Target, the bacterial ribonuclease VapC: MLVDTDVLIWYMRGNRNAFNAIEKKNNFHISVITYIELVQGMRNKMELNALRKSLRNWNVSIIYITEEISAKAMFYVEQHYLSQSIELADVFIGATAVAYGLPLLTGNEKHYKPLKDVRVTRFHP

Starting binder, a 92-residue minibinder: GELEEAIDAFERALRRGAAQPRVSPEEKQEALDALAALARTLDPDSEEASELFRDLYFAFAYLDDDADPEGRRVILEESRGWIERLRELARR

Backbone model:
């Protein structure tokens, strides 16, 4: 399971559905893009250190941007650059899910609909 | 009620973490259970409760793993205010 950024933000805000989704897993994957987005949400160094410890406690596996992921991201952008607003982070997260054959847990299903072959597991906050 | 019990359980877990240089696997599980109980019982529509949860979540995560003694004391002191505010919300 590749877990999208929004699910982890909901978890840290005490959302019961996010807790149920994350606590049922011994481990899960995140994109390096998700890691970067979480870091950008930290207000100070104490929160950053605590985030790193949380990721260790979850046994999170971080998937870095590979050549294959980059190629898929380029394909997604070329297919949709005229017809829809596409966020760069979503493109890379979706490309990661497809390249690794992982379902994506997200509450932002609409963002991934245009991205071919992304298998969404819908998260309801 | 159940929310007040969850707040009490989490406060105990936080104080244990602040009093020790290391938190045992059993103590970590107790704190995670208390966080889960808070998540189940908090008002999902309260932005203030969500912000308080976030503050308490990061305070515990900071104490969970080898925080320095001064940092532990400061975090415990700040968390008392957050816990008291959460108790006030529980009475509504």
């Amino acid at each position: 399971m590749l877990v999208d950024t929004d699910v982890l933000i909901w978890y840290m805000r005490g959302n019961r559905n996010a807790f149920n989704a994350i606590e049922k897993k011994n481990n899960f994957h995140i994109s390096v893009i998700t890691y970067i987005e979480l870091v950008q949400g930290m207000r100070n160094k104490m929160e950053l250190n605590a985030l790193r410890k949380s990721l260790r406690n979850w046994n999170v596996s971080i998937i870095y941007i590979t050549e294959e992921i980059s190629a898929k991201a380029m394909f997604y952008v070329e297919q949709h650059y005229l017809s829809q607003s596409i966020e760069l982070a979503d493109v890379f997260i979706g490309a990661t899910a497809v390249a690794y054959g992982l379902p994506l847990l997200t509450g932002n299903e609409k963002h991934y609909k245009p991205l071919k072959d992304v298998r969404v597991t819908r998260f309801h906050p | 009620g159940e929310l007040e019990e969850a707040i009490d359980a989490f406060e105990r877990a936080l104080r244990r973490g602040a009093a020790q240089p290391r938190v045992s696997p059993e103590e970590k599980q107790e704190a995670l259970d208390a966080l889960a109980a808070l998540a189940r019982t908090l008002d999902p529509d309260s932005e203030e409760a969500s912000e308080l949860f976030r503050d308490l979540y990061f305070a515990f995560a900071y104490l969970d793993d080898d925080a320095d003694p001064e940092g532990r004391r400061v975090i415990l002191e700040e968390s008392r205010g957050w816990i008291e505010r959460l108790r006030e919300l529980a009475r509504r």

All structures and binding outcomes described here are computer predictions, not experimental measurements.

## Design 1: A61R

A61R is predicted to diminish binding sharply relative to the starting binder, which serves as the first template. The original alanine, on the binder's third helix, rests against target A50. With arginine there, the binder has no reliable placement on the target. A long, positively charged side chain probably suits this spot poorly, since target K53 lies nearby.

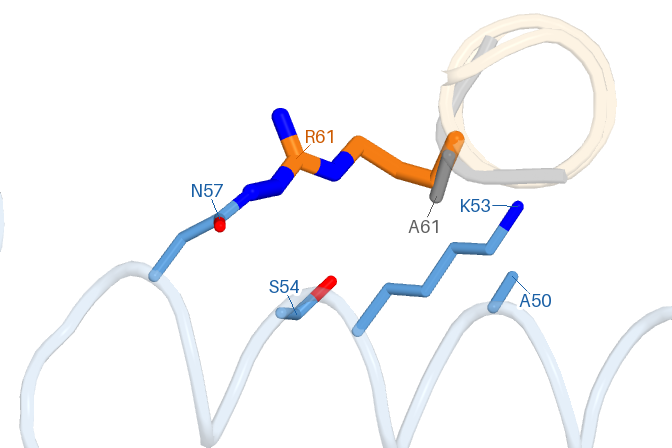
A61R beside target A50, K53, S54 and N57, with the old side chain in gray, the new one in orange and target residues in blue. These views use one predicted model apiece and draw its polar contacts as dashes; some don't hold up in repeat predictions, and the text doesn't count them.

## Design 2: A39H

With A39H, predicted binding is greatly reduced. Binder A39, on the second helix, lies against target G14 and F19, whereas the histidine variant yields no trustworthy complex. Glycine has no side chain and lets a partner come very close, so there may be room for a methyl group here but not for a ring.

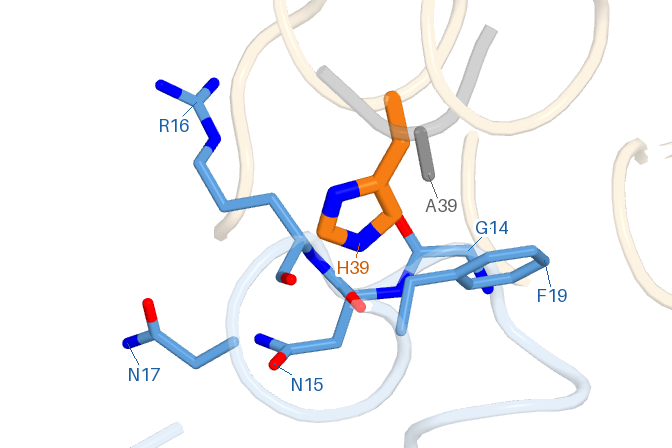
A39H laid onto the template's pose, with target G14, N15, R16, N17 and F19.

## Design 3: E27V

E27V is predicted to boost binding. Neither glutamate nor valine makes a lasting contact with the target from this position on the binder's second helix. The mutation removes a negative charge and may act indirectly, but the contacts do not explain the gain. This design becomes the template.

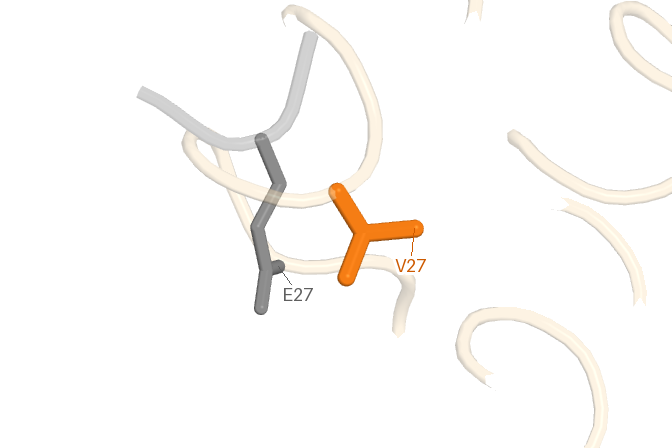
E27V, with no target residue close enough to be drawn.

## Design 4: E51D

Predicted binding is improved by E51D. On the binder's third helix, E51 forms salt bridges with target R13 and R43; aspartate, shorter by a methylene, keeps only the one to R13. A less flexible acid may hold that pairing at a lower entropic cost, although the contacts alone would not suggest a gain. E51D joins E27V in the template.

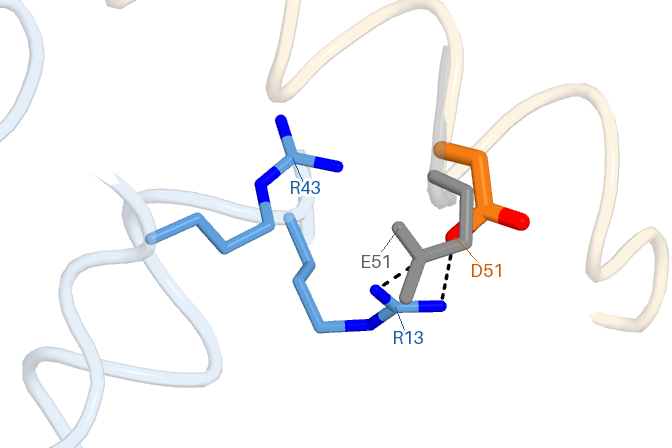
E51D with target R13 and R43.

## Design 5: S50G

S50G leaves predicted binding essentially unchanged. The binder's serine, on the third helix, leans against target R13, which glycine only grazes. Meanwhile, binder E47 gains a backbone hydrogen bond to the same arginine. Either the two changes offset each other or the serine contributes little. The template keeps S50.

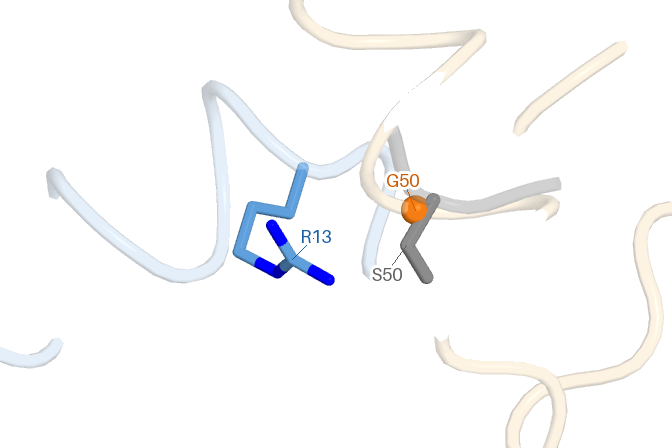
S50G next to target R13.

## Design 6: D55Q

Predicted binding falls steeply with D55Q. Binder D55, on the third helix, forms a salt bridge with target R43, despite lying near the like charge of target E47. Neutral glutamine hardly reaches R43, and binder D51 switches its salt bridge from target R13 to R43. The inference is that each arginine is best served by an acid of its own. D55 stays.

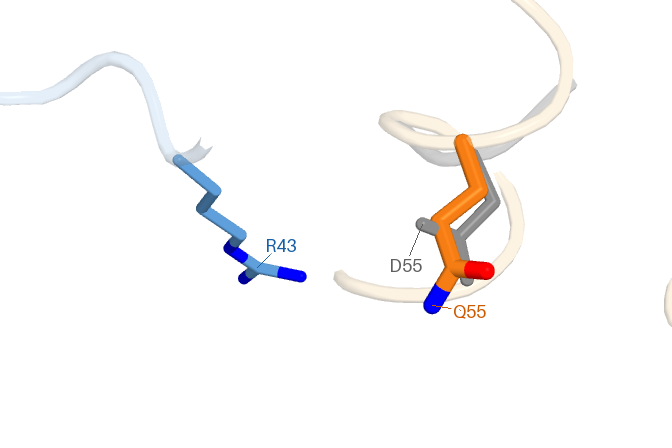
D55Q next to target R43.

## Design 7: F58E

F58E is predicted to weaken binding severely. Binder F58 projects from the third helix into a largely hydrophobic patch formed by target M12, M42, E47, A50 and L51. The glutamate variant cannot be placed with confidence. It would likely give up the ring's packing and bury a negative charge beside target E47, both costly changes. The phenylalanine is retained.

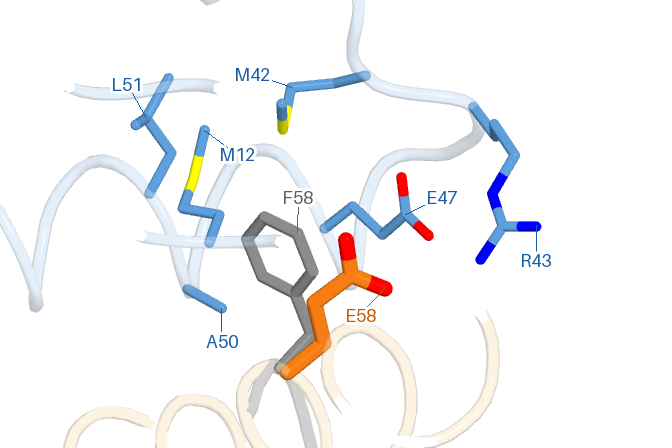
F58E laid onto the template's pose, with target M12, M42, R43, E47, A50 and L51.

## Design 8: D51S

With D51S, predicted binding is reduced. The binder's aspartate pairs with target R13, while the short, uncharged serine has no persistent contact with the target. Both glutamate and aspartate form that salt bridge, so its loss is the likely reason for the decline. The template keeps D51.

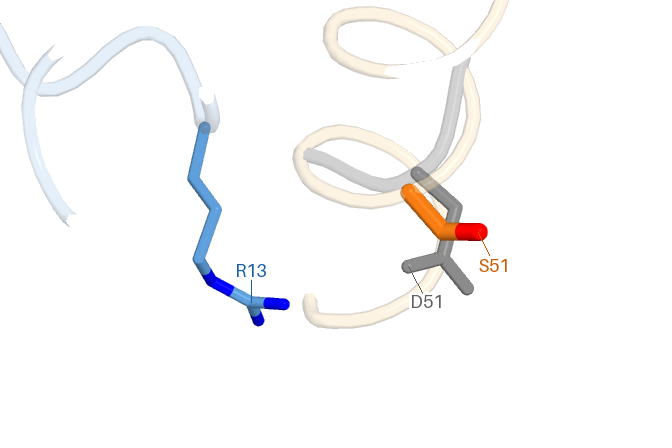
D51S next to target R13.

## Design 9: R54L

R54L causes a large drop in predicted binding. From the binder's third helix, R54 donates a hydrogen bond to the backbone of target G41 and forms a salt bridge with target E47, though it also sits near the positive target R43. Leucine can supply neither interaction, and the model finds no dependable binding arrangement for it. The arginine's polar contacts appear to outweigh any repulsion, and it stays.

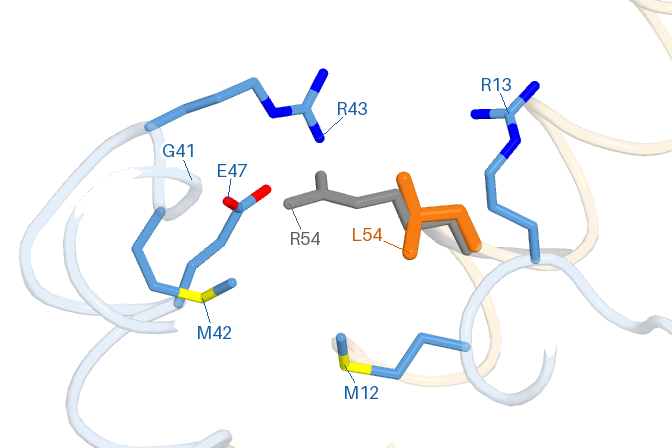
R54L laid onto the template's pose, with target M12, R13, G41, M42, R43 and E47.

## Design 10: Y62F

Predicted binding is about the same after Y62F. Either ring, on the binder's third helix, sits against target M46, which suggests that the tyrosine hydroxyl adds little. In a nearby loop, binder D65 loses its contact with target K53 and its salt bridge to target R56, at no evident net cost. The mutation is not carried forward.

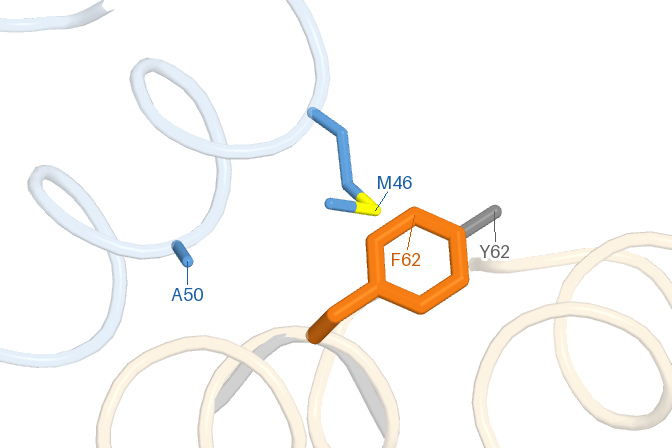
Y62F with target M46 and A50.

## Design 11: A61F

A61F is predicted to boost binding strongly. Where the binder's alanine reaches only target A50, phenylalanine spreads across A50, K53, S54 and N57 on a target helix. Binder R54 also gains packing against target R13, and binder Y57 against target S54. Binder K28 is no longer close to the like charge of target K53, while binder D65 gives up its salt bridge to target R56.

The flat, uncharged ring probably covers surface that alanine leaves open. Since arginine fares badly here, size alone is not enough. The template now carries E27V+E51D+A61F.

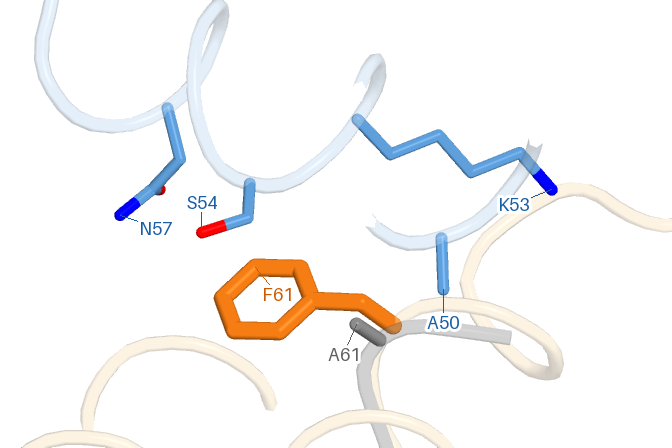
A61F with target A50, K53, S54 and N57.

## Design 12: F53V

Predicted binding is greatly reduced by F53V. Binder F53, on the third helix, nestles against target M12, R13, G14 and F19. With valine, the position of the binder becomes uncertain. Valine is hydrophobic too, but it is probably too short to span this surface, and its beta-branching is less favorable in a helix. F53 remains.

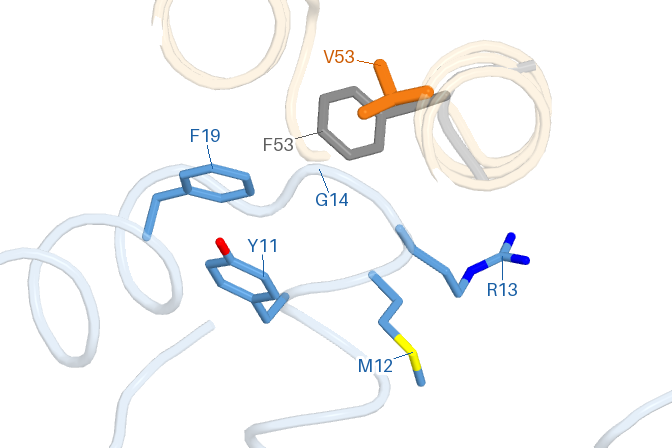
F53V laid onto the template's pose, with target Y11, M12, R13, G14 and F19.

## Design 13: D55G

D55G is predicted to diminish binding. Removing the binder's side chain removes its salt bridge to target R43, and glycine makes no consistent contact in its place. Binder R54 also stops packing against target R13. As with glutamine, the missing charge is a likely cause, and glycine may loosen the helix as well. The aspartate is kept.

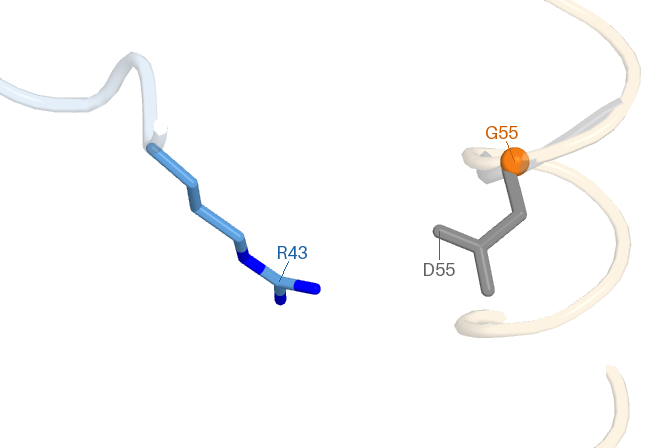
D55G next to target R43.

## Design 14: F53I

With F53I, predicted binding drops sharply. Isoleucine still meets target R13 but loses the ring's contacts with target M12, G14 and F19. The disturbance spreads: binder L35 and A39 leave target F19 as binder L32 takes up contact with it, binder S50 leaves target R13, and binder R40 approaches the like charge of target R16. Together with the valine result, this suggests that the broad ring helps seat both the second and third helices. The template keeps F53.

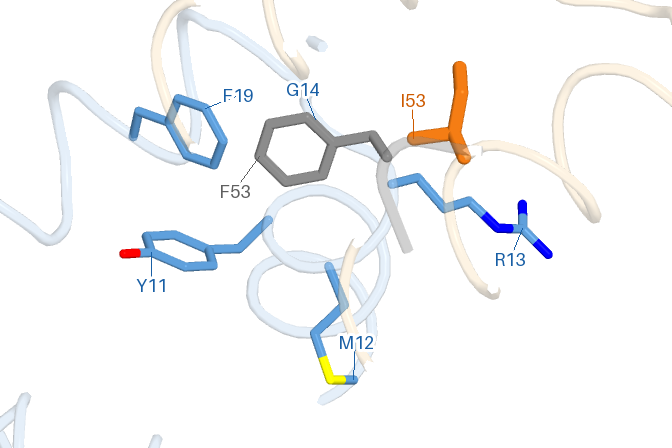
F53I with target Y11, M12, R13, G14 and F19.

## Design 15: F61K

Predicted binding is much reduced by F61K. The binder loses the ring that covers target A50, K53, S54 and N57, and no convincing complex emerges with lysine. This echoes the arginine result at the same position: a flexible, positive side chain is presumably a poor partner for a surface that includes target K53. F61 stays.

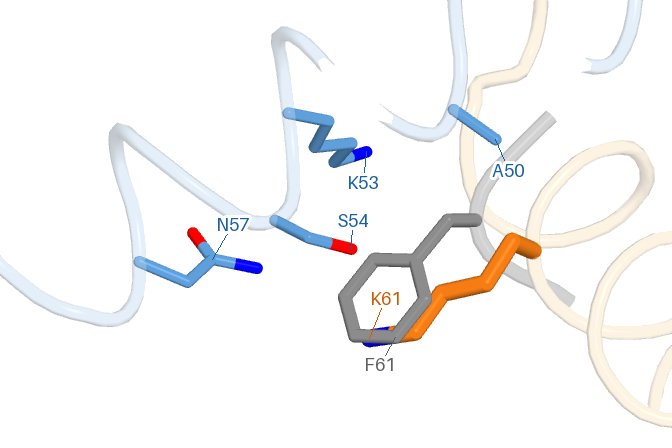
F61K with target A50, K53, S54 and N57.

## Design 16: A39M

A39M is predicted to diminish binding substantially. Methionine keeps the alanine's contacts with target G14 and F19, reaches target Y11 and adds a backbone hydrogen bond to target R16. However, binder L35 and F53 both lose their hold on target F19. A larger residue here seems to gain contacts at its neighbors' expense, and crowding would also fit the histidine result. The alanine is retained.

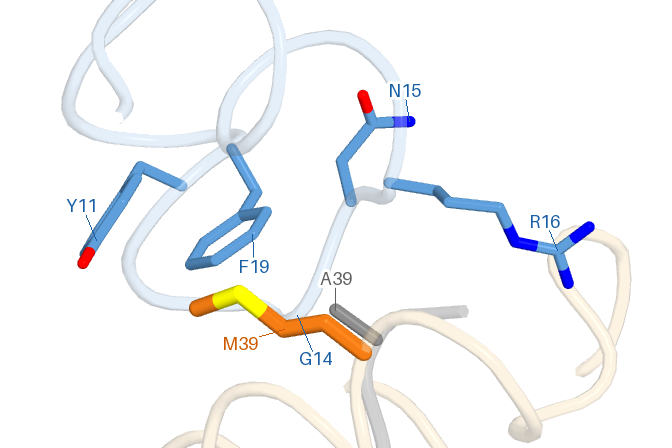
A39M with target Y11, G14, N15, R16 and F19.

## Design 17: D55L

With D55L, predicted binding is reduced. Leucine is close to the binder's aspartate in shape but has no charge, and it merely brushes target R43. Polar, minimal and hydrophobic replacements all lose the salt bridge and all fare worse, which points to the negative charge as the useful feature. D55 remains in the template.

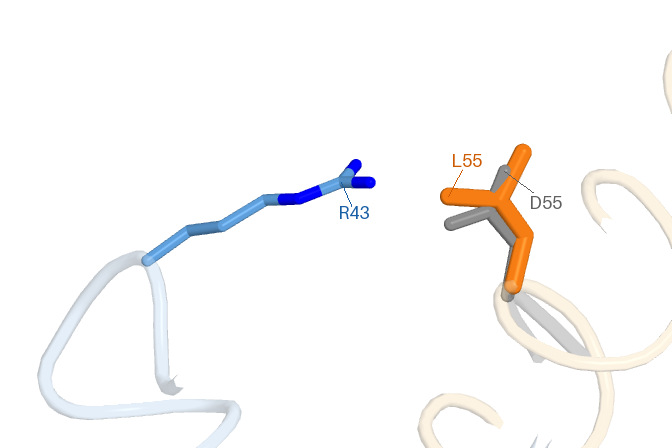
D55L next to target R43.

## Design 18: S50G

S50G, now on the template containing F61, again makes no appreciable difference to predicted binding. Glycine gives up most of the serine's contact with target R13, and binder E47 once more gains a backbone hydrogen bond to it. This time binder R54 also loses its packing against that arginine. These contacts seem able to rearrange at little cost, and the serine stays.

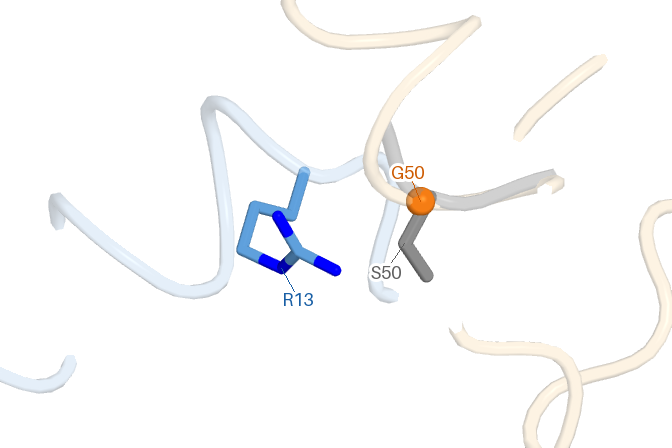
S50G beside target R13.

## Design 19: A36N

Predicted binding is effectively unchanged by A36N. Alanine and asparagine both rest against target F19 from the binder's second helix, and the amide adds no hydrogen bond to the target. Position 36 appears to have room for a somewhat larger side chain without benefiting from this one. The template keeps A36.

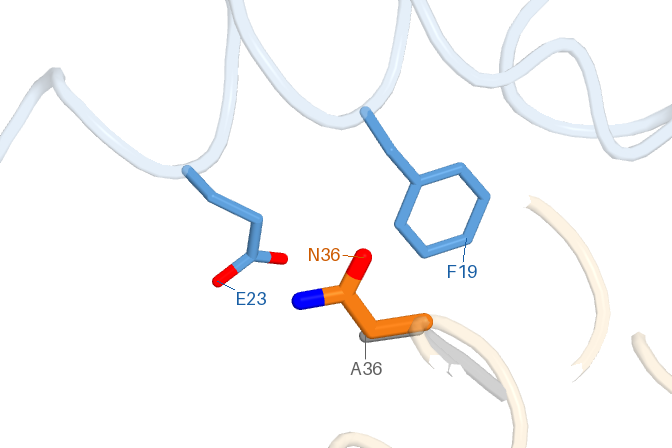
A36N with target F19 and E23.

## What the predictions favor

The best design is design 11, which carries E27V+E51D+A61F. Its modelled interface is confident, and its predicted binding is greatly improved over the starting binder.

Final binder sequence: GELEEAIDAFERALRRGAAQPRVSPEVKQEALDALAALARTLDPDSEEASDLFRDLYFAFFYLDDDADPEGRRVILEESRGWIERLRELARR

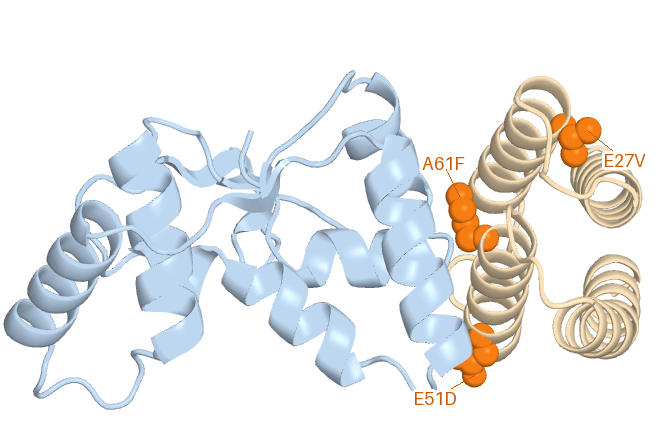
The whole final complex, with the target in pale blue, the binder in pale orange and the side chains that differ from the start as orange spheres.

The predictions favor aromatic rings along the binder's third helix. F53 covers target M12, R13, G14 and F19, and smaller branched residues do not replace it. F58 fills the patch around target M12, M42 and L51, where glutamate is not tolerated. F61 brings the largest gain by covering target A50, K53, S54 and N57, where arginine and lysine are strongly disfavored. Binder position 62 accepts tyrosine or phenylalanine against target M46. Binder Y57 also contacts target Y11, M12 and S54, but its contribution is untested.

On the same helix, the predictions favor matched charges: an acid at binder position 51, preferably aspartate, for target R13; aspartate at 55 for target R43; and arginine at 54 for target E47 and the backbone of target G41. Every uncharged replacement tried at these positions reduces predicted binding.

On the binder's second helix, they favor a small residue at 39, with alanine far ahead of histidine or methionine against target G14 and F19. Valine is preferred to glutamate at binder position 27 for reasons the contacts do not reveal, while binder positions 36 and 50 tolerate the modest changes tried. Overall, the predictions favor covering open target surface with an uncharged ring, while avoiding mutations that shrink the central aromatics, neutralize the paired charges or crowd the packing around target F19.